Client: How does an antibody grip a surface that mixes exposed leucines with an acidic loop? My target is a bacterial DUF1810 domain-containing protein.

Target: MRSDGFDLERFVSAQADSYQRVLAELTGGKKQSHWMWYIFPQIAGLGRSDMAQRYAIQSLAEAVAYRQHPILGPRLLTCCGLVVAVEGKTALEILGSGIDVQKFQSSMTLFALTADGESVFSAALDNYFAGEADTQTLVLLRK

Starting Fv: VH: EVKLVESGGDLVKPGGSLKLSCAASGFTFKKAAMSWVRQTPDKRLEWVATINQDGSSTYYPDSVKGRFTISRDNAKNTLYLQIDSLKSEDTAIYFCARLQLSSVLYYWGQGTSVTVSS VL: DIVMTQSPATLSVTPGDRVSLSCRASQTIEVYLHWYQQKSHESPRLLIKFIDILSSGIPSRFSGSGSGSDFTLSINSVEPEDVGVYYCQNSYTDHLTFGGGTKLEIK

Structure prediction before any mutation:
């Protein structure tokens, strides 16, 4: 049984064969393959595709559990840190599309709320979004 | 450990000017939006200025607009507030604060005291 | 600017009491409502962000609720260390505004 009551294994499974490629792409400063849904998860209610729904985070409690997960938490911090470390590029140049930029802002808003003070998530918002949170994420967290 | 230390508060006459400083450490200052908030003697809090990360955008309430200028020196990790044409109602403790998510004032300094008296 | 009105101005309580502090905005501010605590001779401290999300290290006896323009800070069992002034703050626009504060004191 899942110890926290969430199916976080879906993320571990999705990342099993892709995580090293994600690291290589982000270290190179450019996303080149399709992995946003399960590397930078967002709150439920934003995407309508089967992938968006499969990898949606349902609550702040699930986001906290994700952050505390011994595999997923460190991976999220690492991937976000690699994006923040990219110099001289906008989020659009790193992620490749406006949709992925919006997904990234939504994800960083969600995970910034799981942490207080300075976090790599708030740093990403500062660096690429003028410190602005994604309002839709804030509204949906109340449902 | 985040630390914000204000300085430059003084006793000044109406019509005078004063420049406040805030030394910041423990976070990446150049990527952080910053605000000044003052607390008047009646204990009310009033936001008086915000500056974005590179200083390209500044915001003020109408009560101080035109008299207050927020600025930053990212090389020195220092935030400033220039206060001109001082009025008695500017008497307050002035706090430096880190604005996160364009919404929350998460880290506050200890404040520096400004008194405007004739 | 959006006016934030807090009530009551002062609340005198006995330890263990459940208390509620009211904050009203002059217009809807959606979720952009935050609460701060200021103890004597200290700087304000963030308690709650975005209506109901507790800041790290804040005891679970504190909670926030409300929507739109009417918000409440609740303490379900007041402790002596909770003495201080509580402020609400809006961030719906670039102009941040604070309520006038509610002073919480022990009888």
């Amino acid at each position: 049984m899942r110890s926290d009551g969430f199916d976080l294994e879906r993320f571990v499974s999705a990342q099993a064969d892709s995580y090293q490629r994600v690291l290589a792409e982000l270290t190179g400063g450019k996303k080149q393959s399709h992995w946003m849904w399960y590397i930078f998860p967002q709150i439920a209610g934003l995407g309508r595709s089967d992938m968006a729904q499969r990898y949606a985070i349902q609550s702040l409690a699930e986001a906290v559990a994700y952050r505390q997960h011994p595999i997923l938490g460190p991976r999220l911090l690492t991937c976000c840190g690699l994006v923040v470390a990219v110099e001289g590029k906008t989020a659009l140049e790193i992620l490749g599309s406006g949709i992925d930029v919006q997904k990234f802002q939504s994800s960083m808003t969600l995970f910034a709320l799981t942490a207080d003070g300075e976090s790599v998530f708030s740093a990403a918002l500062d660096n690429y979004f003028a410190g602005e949170a994604d309002t839709q994420t804030l509204v949906l967290l109340r449902k | 450990e985040v630390k914000l230390v204000e300085s430059g508060g003084d006793l000044v006459k109406p019509g005078g000017s004063l420049k406040l400083s805030c030394a910041a450490s423990g976070f990446t200052f150049k990527k952080a939006a910053m605000s000044w908030v003052r607390q008047t003697p009646d204990k009310r809090l009033e936001w008086v200025a915000t500056i974005n990360q590179d200083g390209s955008s500044t915001y003020y309430p109408d009560s101080v607009k035109g008299r207050f200028t927020i600025s930053r020196d990212n090389a020195k990790n220092t935030l400033y507030l220039q206060i001109d044409s001082l009025k008695s109602e500017d008497t307050a403790i002035y706090f430096c604060a880190r604005l996160q998510l364009s919404s929350v004032l998460y880290y506050w300094g200890q404040g520096t005291s400004v008194t405007v008296s004739s | 600017d959006i006016v934030m009105t807090q009530s009551p101005a002062t609340l005198s309580v006995t330890p263990g009491d459940r208390v509620s502090l009211s904050c009203r905005a002059s217009q809807t501010i959606e979720v952009y409502l935050h609460w701060y605590q200021q103890k004597s001779h200290e700087s304000p401290r963030l308690l709650i962000k975005f209506i109901d999300i507790l800041s790290s290290g804040i005891p679970s006896r504190f909670s926030g609720s409300g929507s739109g323009s009417d918000f409440t800070l609740s303490i379900n069992s007041v402790e002596p260390e909770d003495v201080g002034v509580y402020y609400c703050q809006n961030s719906y626009t670039d102009h941040l505004t604070f309520g006038g504060g509610t002073k919480l004191e022990i009888k």

Consultant: It has to cover the greasy patches while giving charged and backbone groups partners to replace water. All structures and binding effects here are model predictions, not experimental findings. Numbering runs sequentially along each chain.

Client: Take heavy phenylalanine 27 to arginine with heavy leucine 101 to glutamate. Phe27 in CDR-H1 rests on target Glu118, and Leu101 in CDR-H3 on target Ala133.

Consultant: Predicted binding is much weaker. Arg27 finds no steady partner, and Glu101 only grazes the target around Leu125 and Ala133. Charge may be costly on that nonpolar patch, though the mutations are not separated.

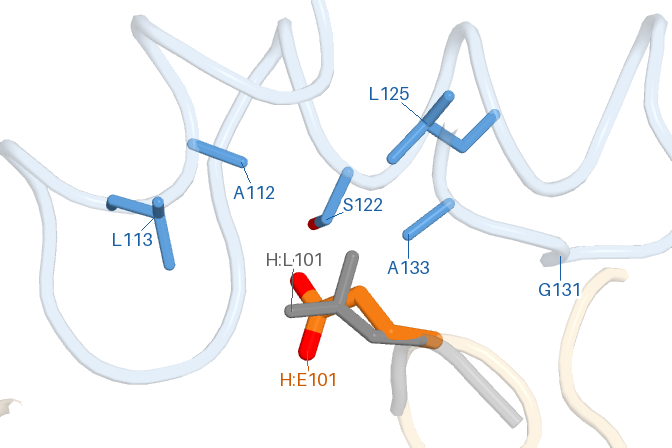
Heavy leucine 101 to glutamate near target Leu125 and Ala133, with the old side chain gray, the new orange and target residues blue. The close-ups each come from a single predicted structure, whose polar contacts are dashed; the description keeps to bonds found in a majority of the models.

Client: What about heavy glutamine 53 to asparagine with light phenylalanine 50 to tyrosine? Gln53 in CDR-H2 touches target Ala130; Phe50 in CDR-L2 covers target Leu113 and Leu138.

Consultant: Predicted affinity decreases. The shorter Asn53 hardly reaches the target, while Tyr50 keeps both leucines. Lost reach or a hydroxyl among hydrocarbons could be responsible.

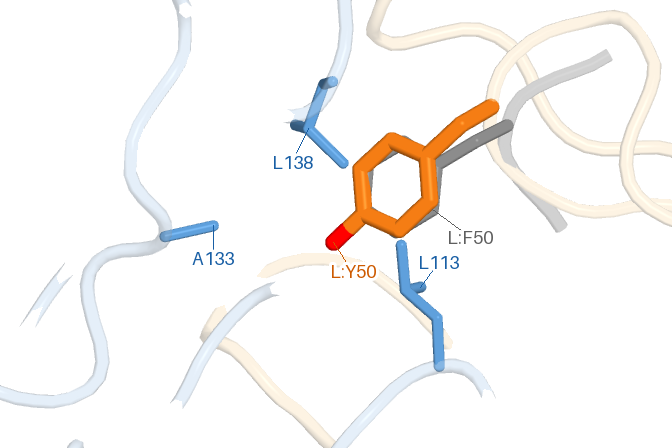
Light phenylalanine 50 to tyrosine beside target Leu113 and Leu138.

Client: And heavy glutamine 100 to isoleucine with heavy serine 102 to alanine? In CDR-H3, Gln100 hydrogen-bonds to target Gly117 and Glu118, and Ser102 bonds twice to the target's Gly131 backbone.

Consultant: The pair is predicted to be beneficial and becomes the current lead. Ile100 lies against Gly117, and Ala102 keeps the backbone-to-backbone bond. The lost hydrogen bonds may have earned little in competition with water.

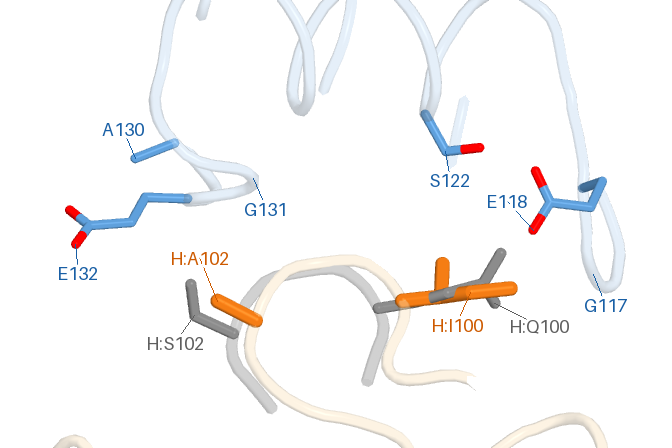
Heavy glutamine 100 to isoleucine and serine 102 to alanine, with target Gly117, Glu118 and Gly131.

Client: Suppose heavy isoleucine 100 to asparagine joins light phenylalanine 50 to lysine, changing the residues on target Gly117 and the two leucines.

Consultant: This candidate is far less likely to bind, by the model. No reliable pose emerges, so contacts cannot explain it. Making two nonpolar contacts polar is a plausible cause.

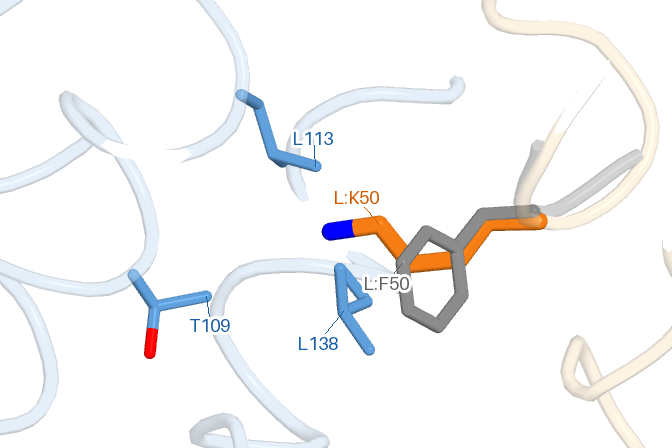
Light phenylalanine 50 to lysine, laid onto the earlier pose near target Leu113 and Leu138.

Client: Heavy Ala102 bonds to target Gly131 and touches Glu132. What does alanine 102 to threonine do?

Consultant: It is predicted to be neutral, so alanine stays. Thr102 touches both residues without the backbone bond, and the added packing perhaps compensates.

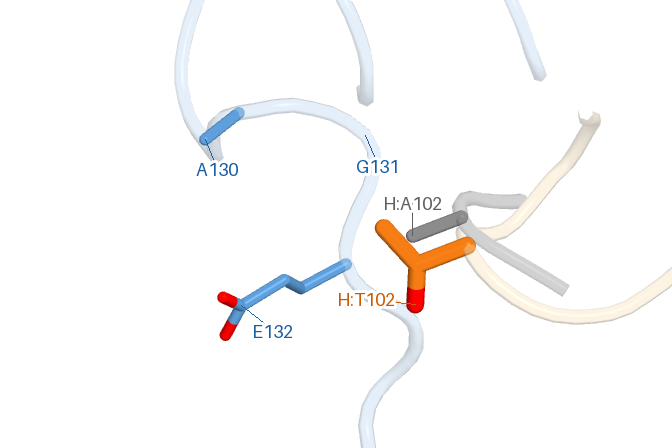
Heavy alanine 102 to threonine beside target Gly131 and Glu132.

Client: How about heavy glutamine 53 to arginine? Gln53 now just brushes target Asp126.

Consultant: Predicted affinity is essentially unchanged, and the current lead stands. Arg53 bonds to the target's Asn127 backbone, a contact probably too exposed to add much.

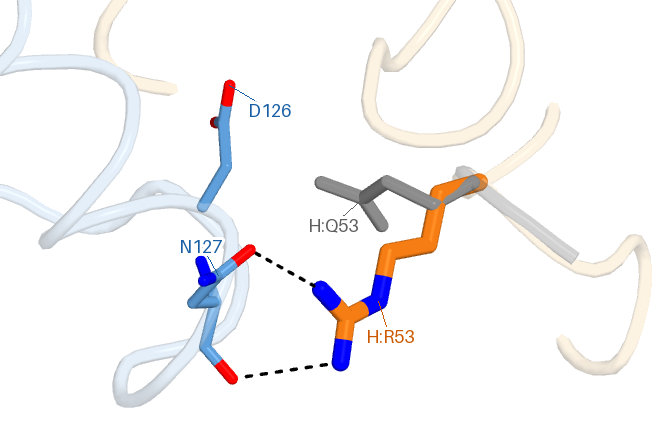
Heavy glutamine 53 to arginine near target Asp126 and Asn127.

Client: Consider heavy arginine 98 to lysine with heavy isoleucine 100 to leucine. Arg98 in CDR-H3 forms salt bridges with target Glu118 and Asp126; Ile100 touches Gly117.

Consultant: Predicted binding is about the same, and neither is kept. Lys98 retains only the Glu118 bridge, while Leu100 still meets Gly117. The Asp126 bridge seems dispensable.

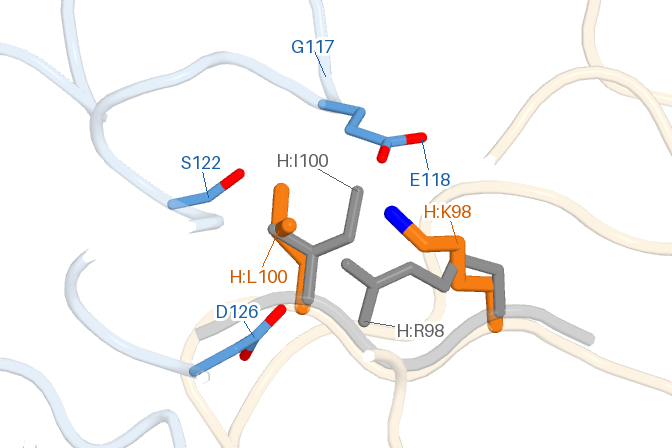
Heavy arginine 98 to lysine and isoleucine 100 to leucine, with target Gly117, Glu118 and Asp126.

Client: What of heavy tyrosine 106 to leucine with light tyrosine 32 to phenylalanine? Tyr106 in CDR-H3 covers target Asp116 and Gly117, Tyr32 in CDR-L1 covers target Thr135 and Leu138, and they hydrogen-bond to Asp116 and Thr135 respectively.

Consultant: Predicted affinity is lower. Both bonds vanish: Leu106 touches only Gly117, though Phe32 keeps its packing. Either hydroxyl could matter, as could the ring at heavy 106.

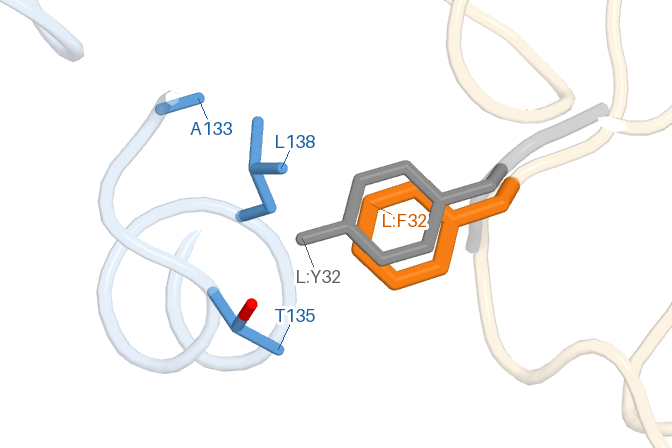
Light tyrosine 32 to phenylalanine beside target Thr135 and Leu138.

Client: Then heavy alanine 102 to serine with light serine 55 to leucine? Ala102 holds target Gly131 by its backbone; Ser55 in CDR-L2 hydrogen-bonds to target Asp116.

Consultant: Predicted affinity increases, making this the current lead. Ser102 regains its second Gly131 bond. Leu55 rests on Asp116, whose hydrogen bond passes to light Ser56, and light Lys49 settles against target Leu113. Either mutation may be helping.

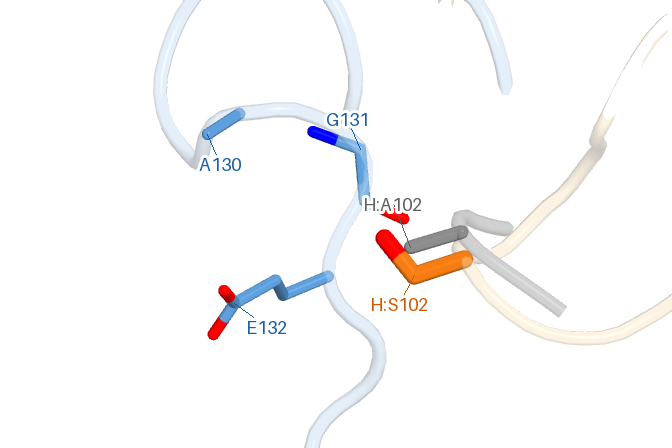
Heavy alanine 102 to serine beside target Ala130, Gly131 and Glu132.

Client: Take heavy tyrosine 107 to tryptophan with light phenylalanine 50 to leucine. Tyr107 in CDR-H3 covers target Gly117 and Glu118, bonding to the latter's backbone; Phe50 spans the two target leucines.

Consultant: Together they are predicted to be strongly deleterious. Trp107 loses that bond and Gly117. Leu50 reaches both leucines, but may cover them less fully than a ring.

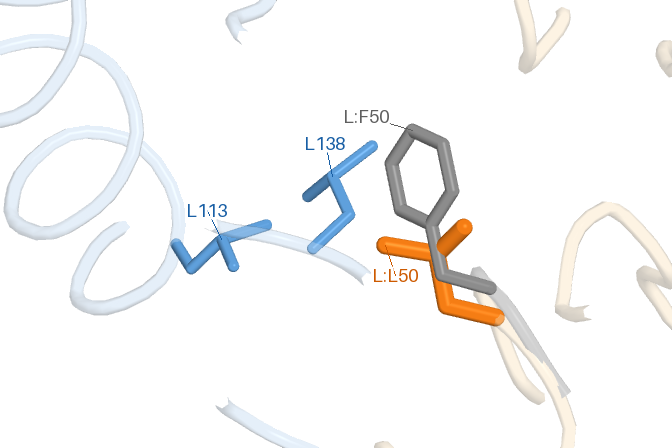
Light phenylalanine 50 to leucine against target Leu113 and Leu138.

Client: What about heavy isoleucine 100 to arginine with light leucine 55 to valine? They touch target Gly117 and Asp116 respectively.

Consultant: Predicted binding is far weaker. Arg100 hydrogen-bonds to target Gly117 and Ser122, but Val55 loses steady contact. Arginine may be too bulky here, or valine too short.

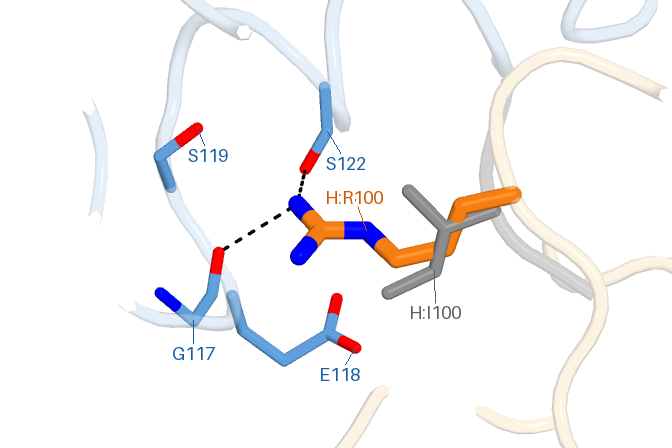
Heavy isoleucine 100 to arginine among target Gly117, Glu118 and Ser122.

Client: Light Ser56 in CDR-L2 bonds to target Asp116 through both backbone and side chain. How does serine 56 to asparagine fare?

Consultant: It is less likely to bind, by the model. Asn56 touches Asp116 but keeps only the backbone bond, suggesting that the short hydroxyl suits this carboxylate better.

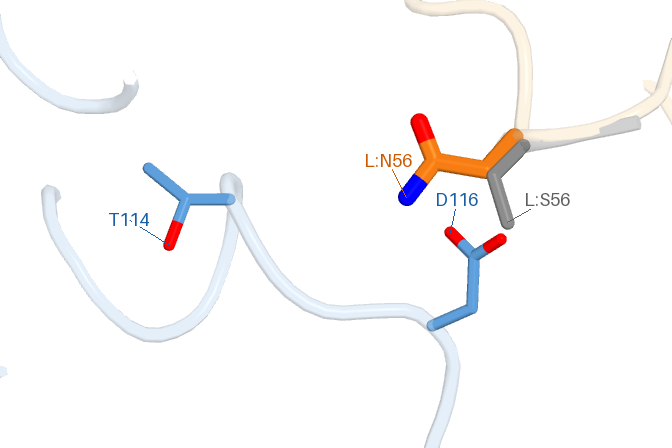
Light serine 56 to asparagine near target Thr114 and Asp116.

Client: And light leucine 55 to phenylalanine, where leucine leans on target Asp116?

Consultant: Predicted affinity falls sharply. Phe55 still touches Asp116, but light Lys49 loses its bond to target Ala115, and light Ser56 its backbone bond to Asp116. The ring probably crowds its neighbours.

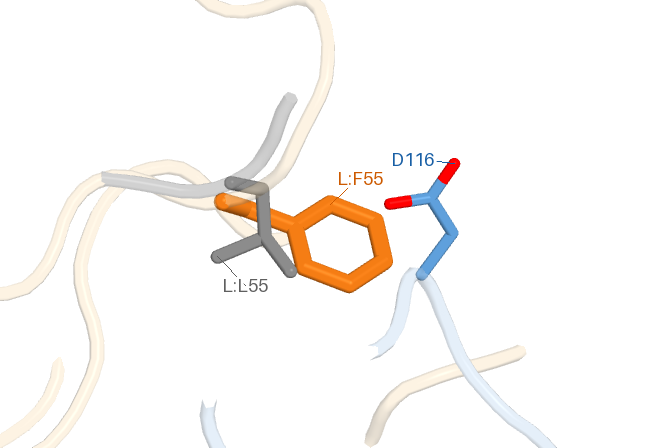
Light leucine 55 to phenylalanine beside target Asp116.

Client: What happens with heavy phenylalanine 27 to lysine, where the ring meets target Glu118?

Consultant: Predicted binding is stronger, and this becomes the current lead. Lys27 has no steady target contact, but heavy Phe29 now lies across target Glu118, Ser119 and Val120. The benefit looks indirect, through a rearranged CDR-H1, and comes despite heavy Arg98 losing its Asp126 bridge. Arginine here came with Glu101, so the two cannot be fairly compared.

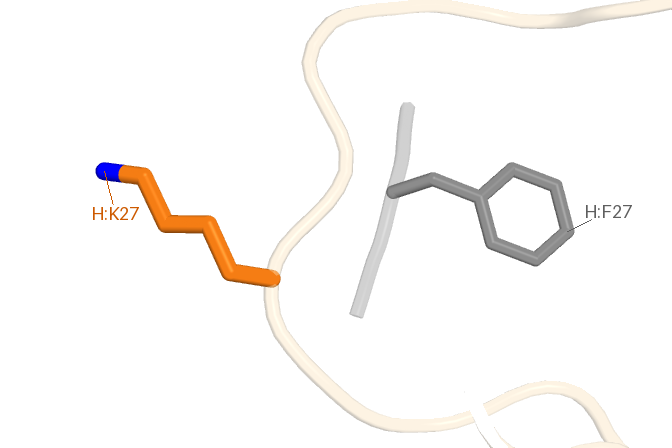
Heavy phenylalanine 27 to lysine, with the old binder laid onto the new pose and no target residue close enough to draw.

Client: Consider heavy glutamine 53 to arginine with heavy isoleucine 100 to leucine. Gln53 now hydrogen-bonds to target Asp126 and Ala130, and Ile100 touches target Gly117 and Glu118.

Consultant: Predicted affinity is lower. Arg53 shifts to target Asn127, Leu100 keeps only Gly117, and heavy Phe29 loses its new contacts. Both mutations appeared in neutral candidates earlier, so the rearranged interface may be less tolerant.

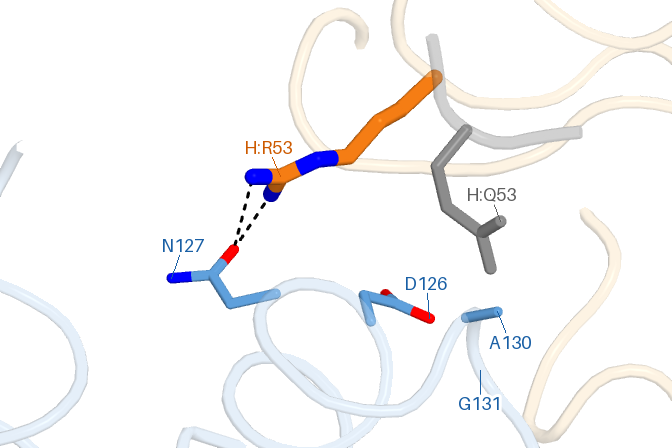
Heavy glutamine 53 to arginine near target Asp126, Asn127 and Ala130.

Client: And heavy isoleucine 100 to arginine alone, at that Gly117 and Glu118 contact?

Consultant: It is much less likely to bind, by the model. Arg100 forms salt bridges with target Glu118 and Asp126, yet heavy Phe29 loses Glu118 and Ser119. The bridges probably cannot repay the disturbed packing and the cost of stripping water from charges.

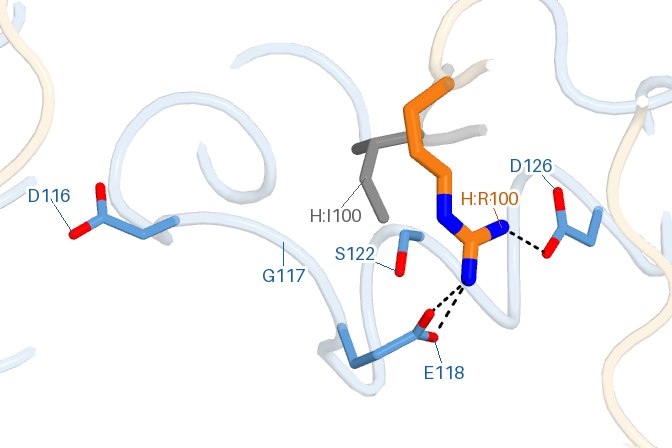
Heavy isoleucine 100 to arginine among target Gly117, Glu118 and Asp126.

Client: Which design comes out best?

Consultant: The one with heavy Lys27, heavy Ile100 and light Leu55, with heavy 102 back at serine. Its predicted binding is much stronger than the starting design's.

Final Fv: VH: EVKLVESGGDLVKPGGSLKLSCAASGKTFKKAAMSWVRQTPDKRLEWVATINQDGSSTYYPDSVKGRFTISRDNAKNTLYLQIDSLKSEDTAIYFCARLILSSVLYYWGQGTSVTVSS VL: DIVMTQSPATLSVTPGDRVSLSCRASQTIEVYLHWYQQKSHESPRLLIKFIDILLSGIPSRFSGSGSGSDFTLSINSVEPEDVGVYYCQNSYTDHLTFGGGTKLEIK

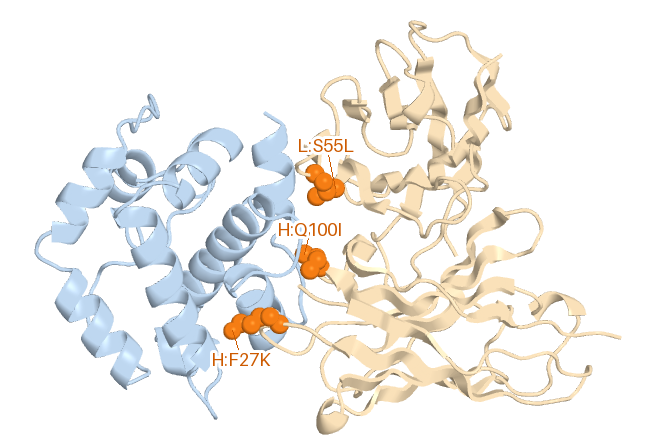
The final complex, with the target pale blue, the binder pale orange and side chains differing from the start as orange spheres.

Client: So what does this target want?

Consultant: Along the target's acidic loop, Asp116 to Glu118, the predictions favor snug packing from heavy Ile100, heavy Phe29 and light Leu55, with lysine at heavy 27 apparently letting Phe29 settle. They favor a few polar partners there too: light Ser56 for Asp116, and a positive heavy 98 for Glu118.

Elsewhere, the best design covers the target's leucines with light Phe50 and heavy Leu101, and meets target Asp126 and Gly131 with heavy Gln53 and Ser102. Keeping those, along with heavy Tyr106, heavy Tyr107 and light Tyr32, is the safer choice, though much of that evidence comes from paired mutations.

The clearest things to avoid are arginine at heavy 100, phenylalanine at light 55 and asparagine at light 56. Even on this acidic surface, the predictions favor fit over extra salt bridges.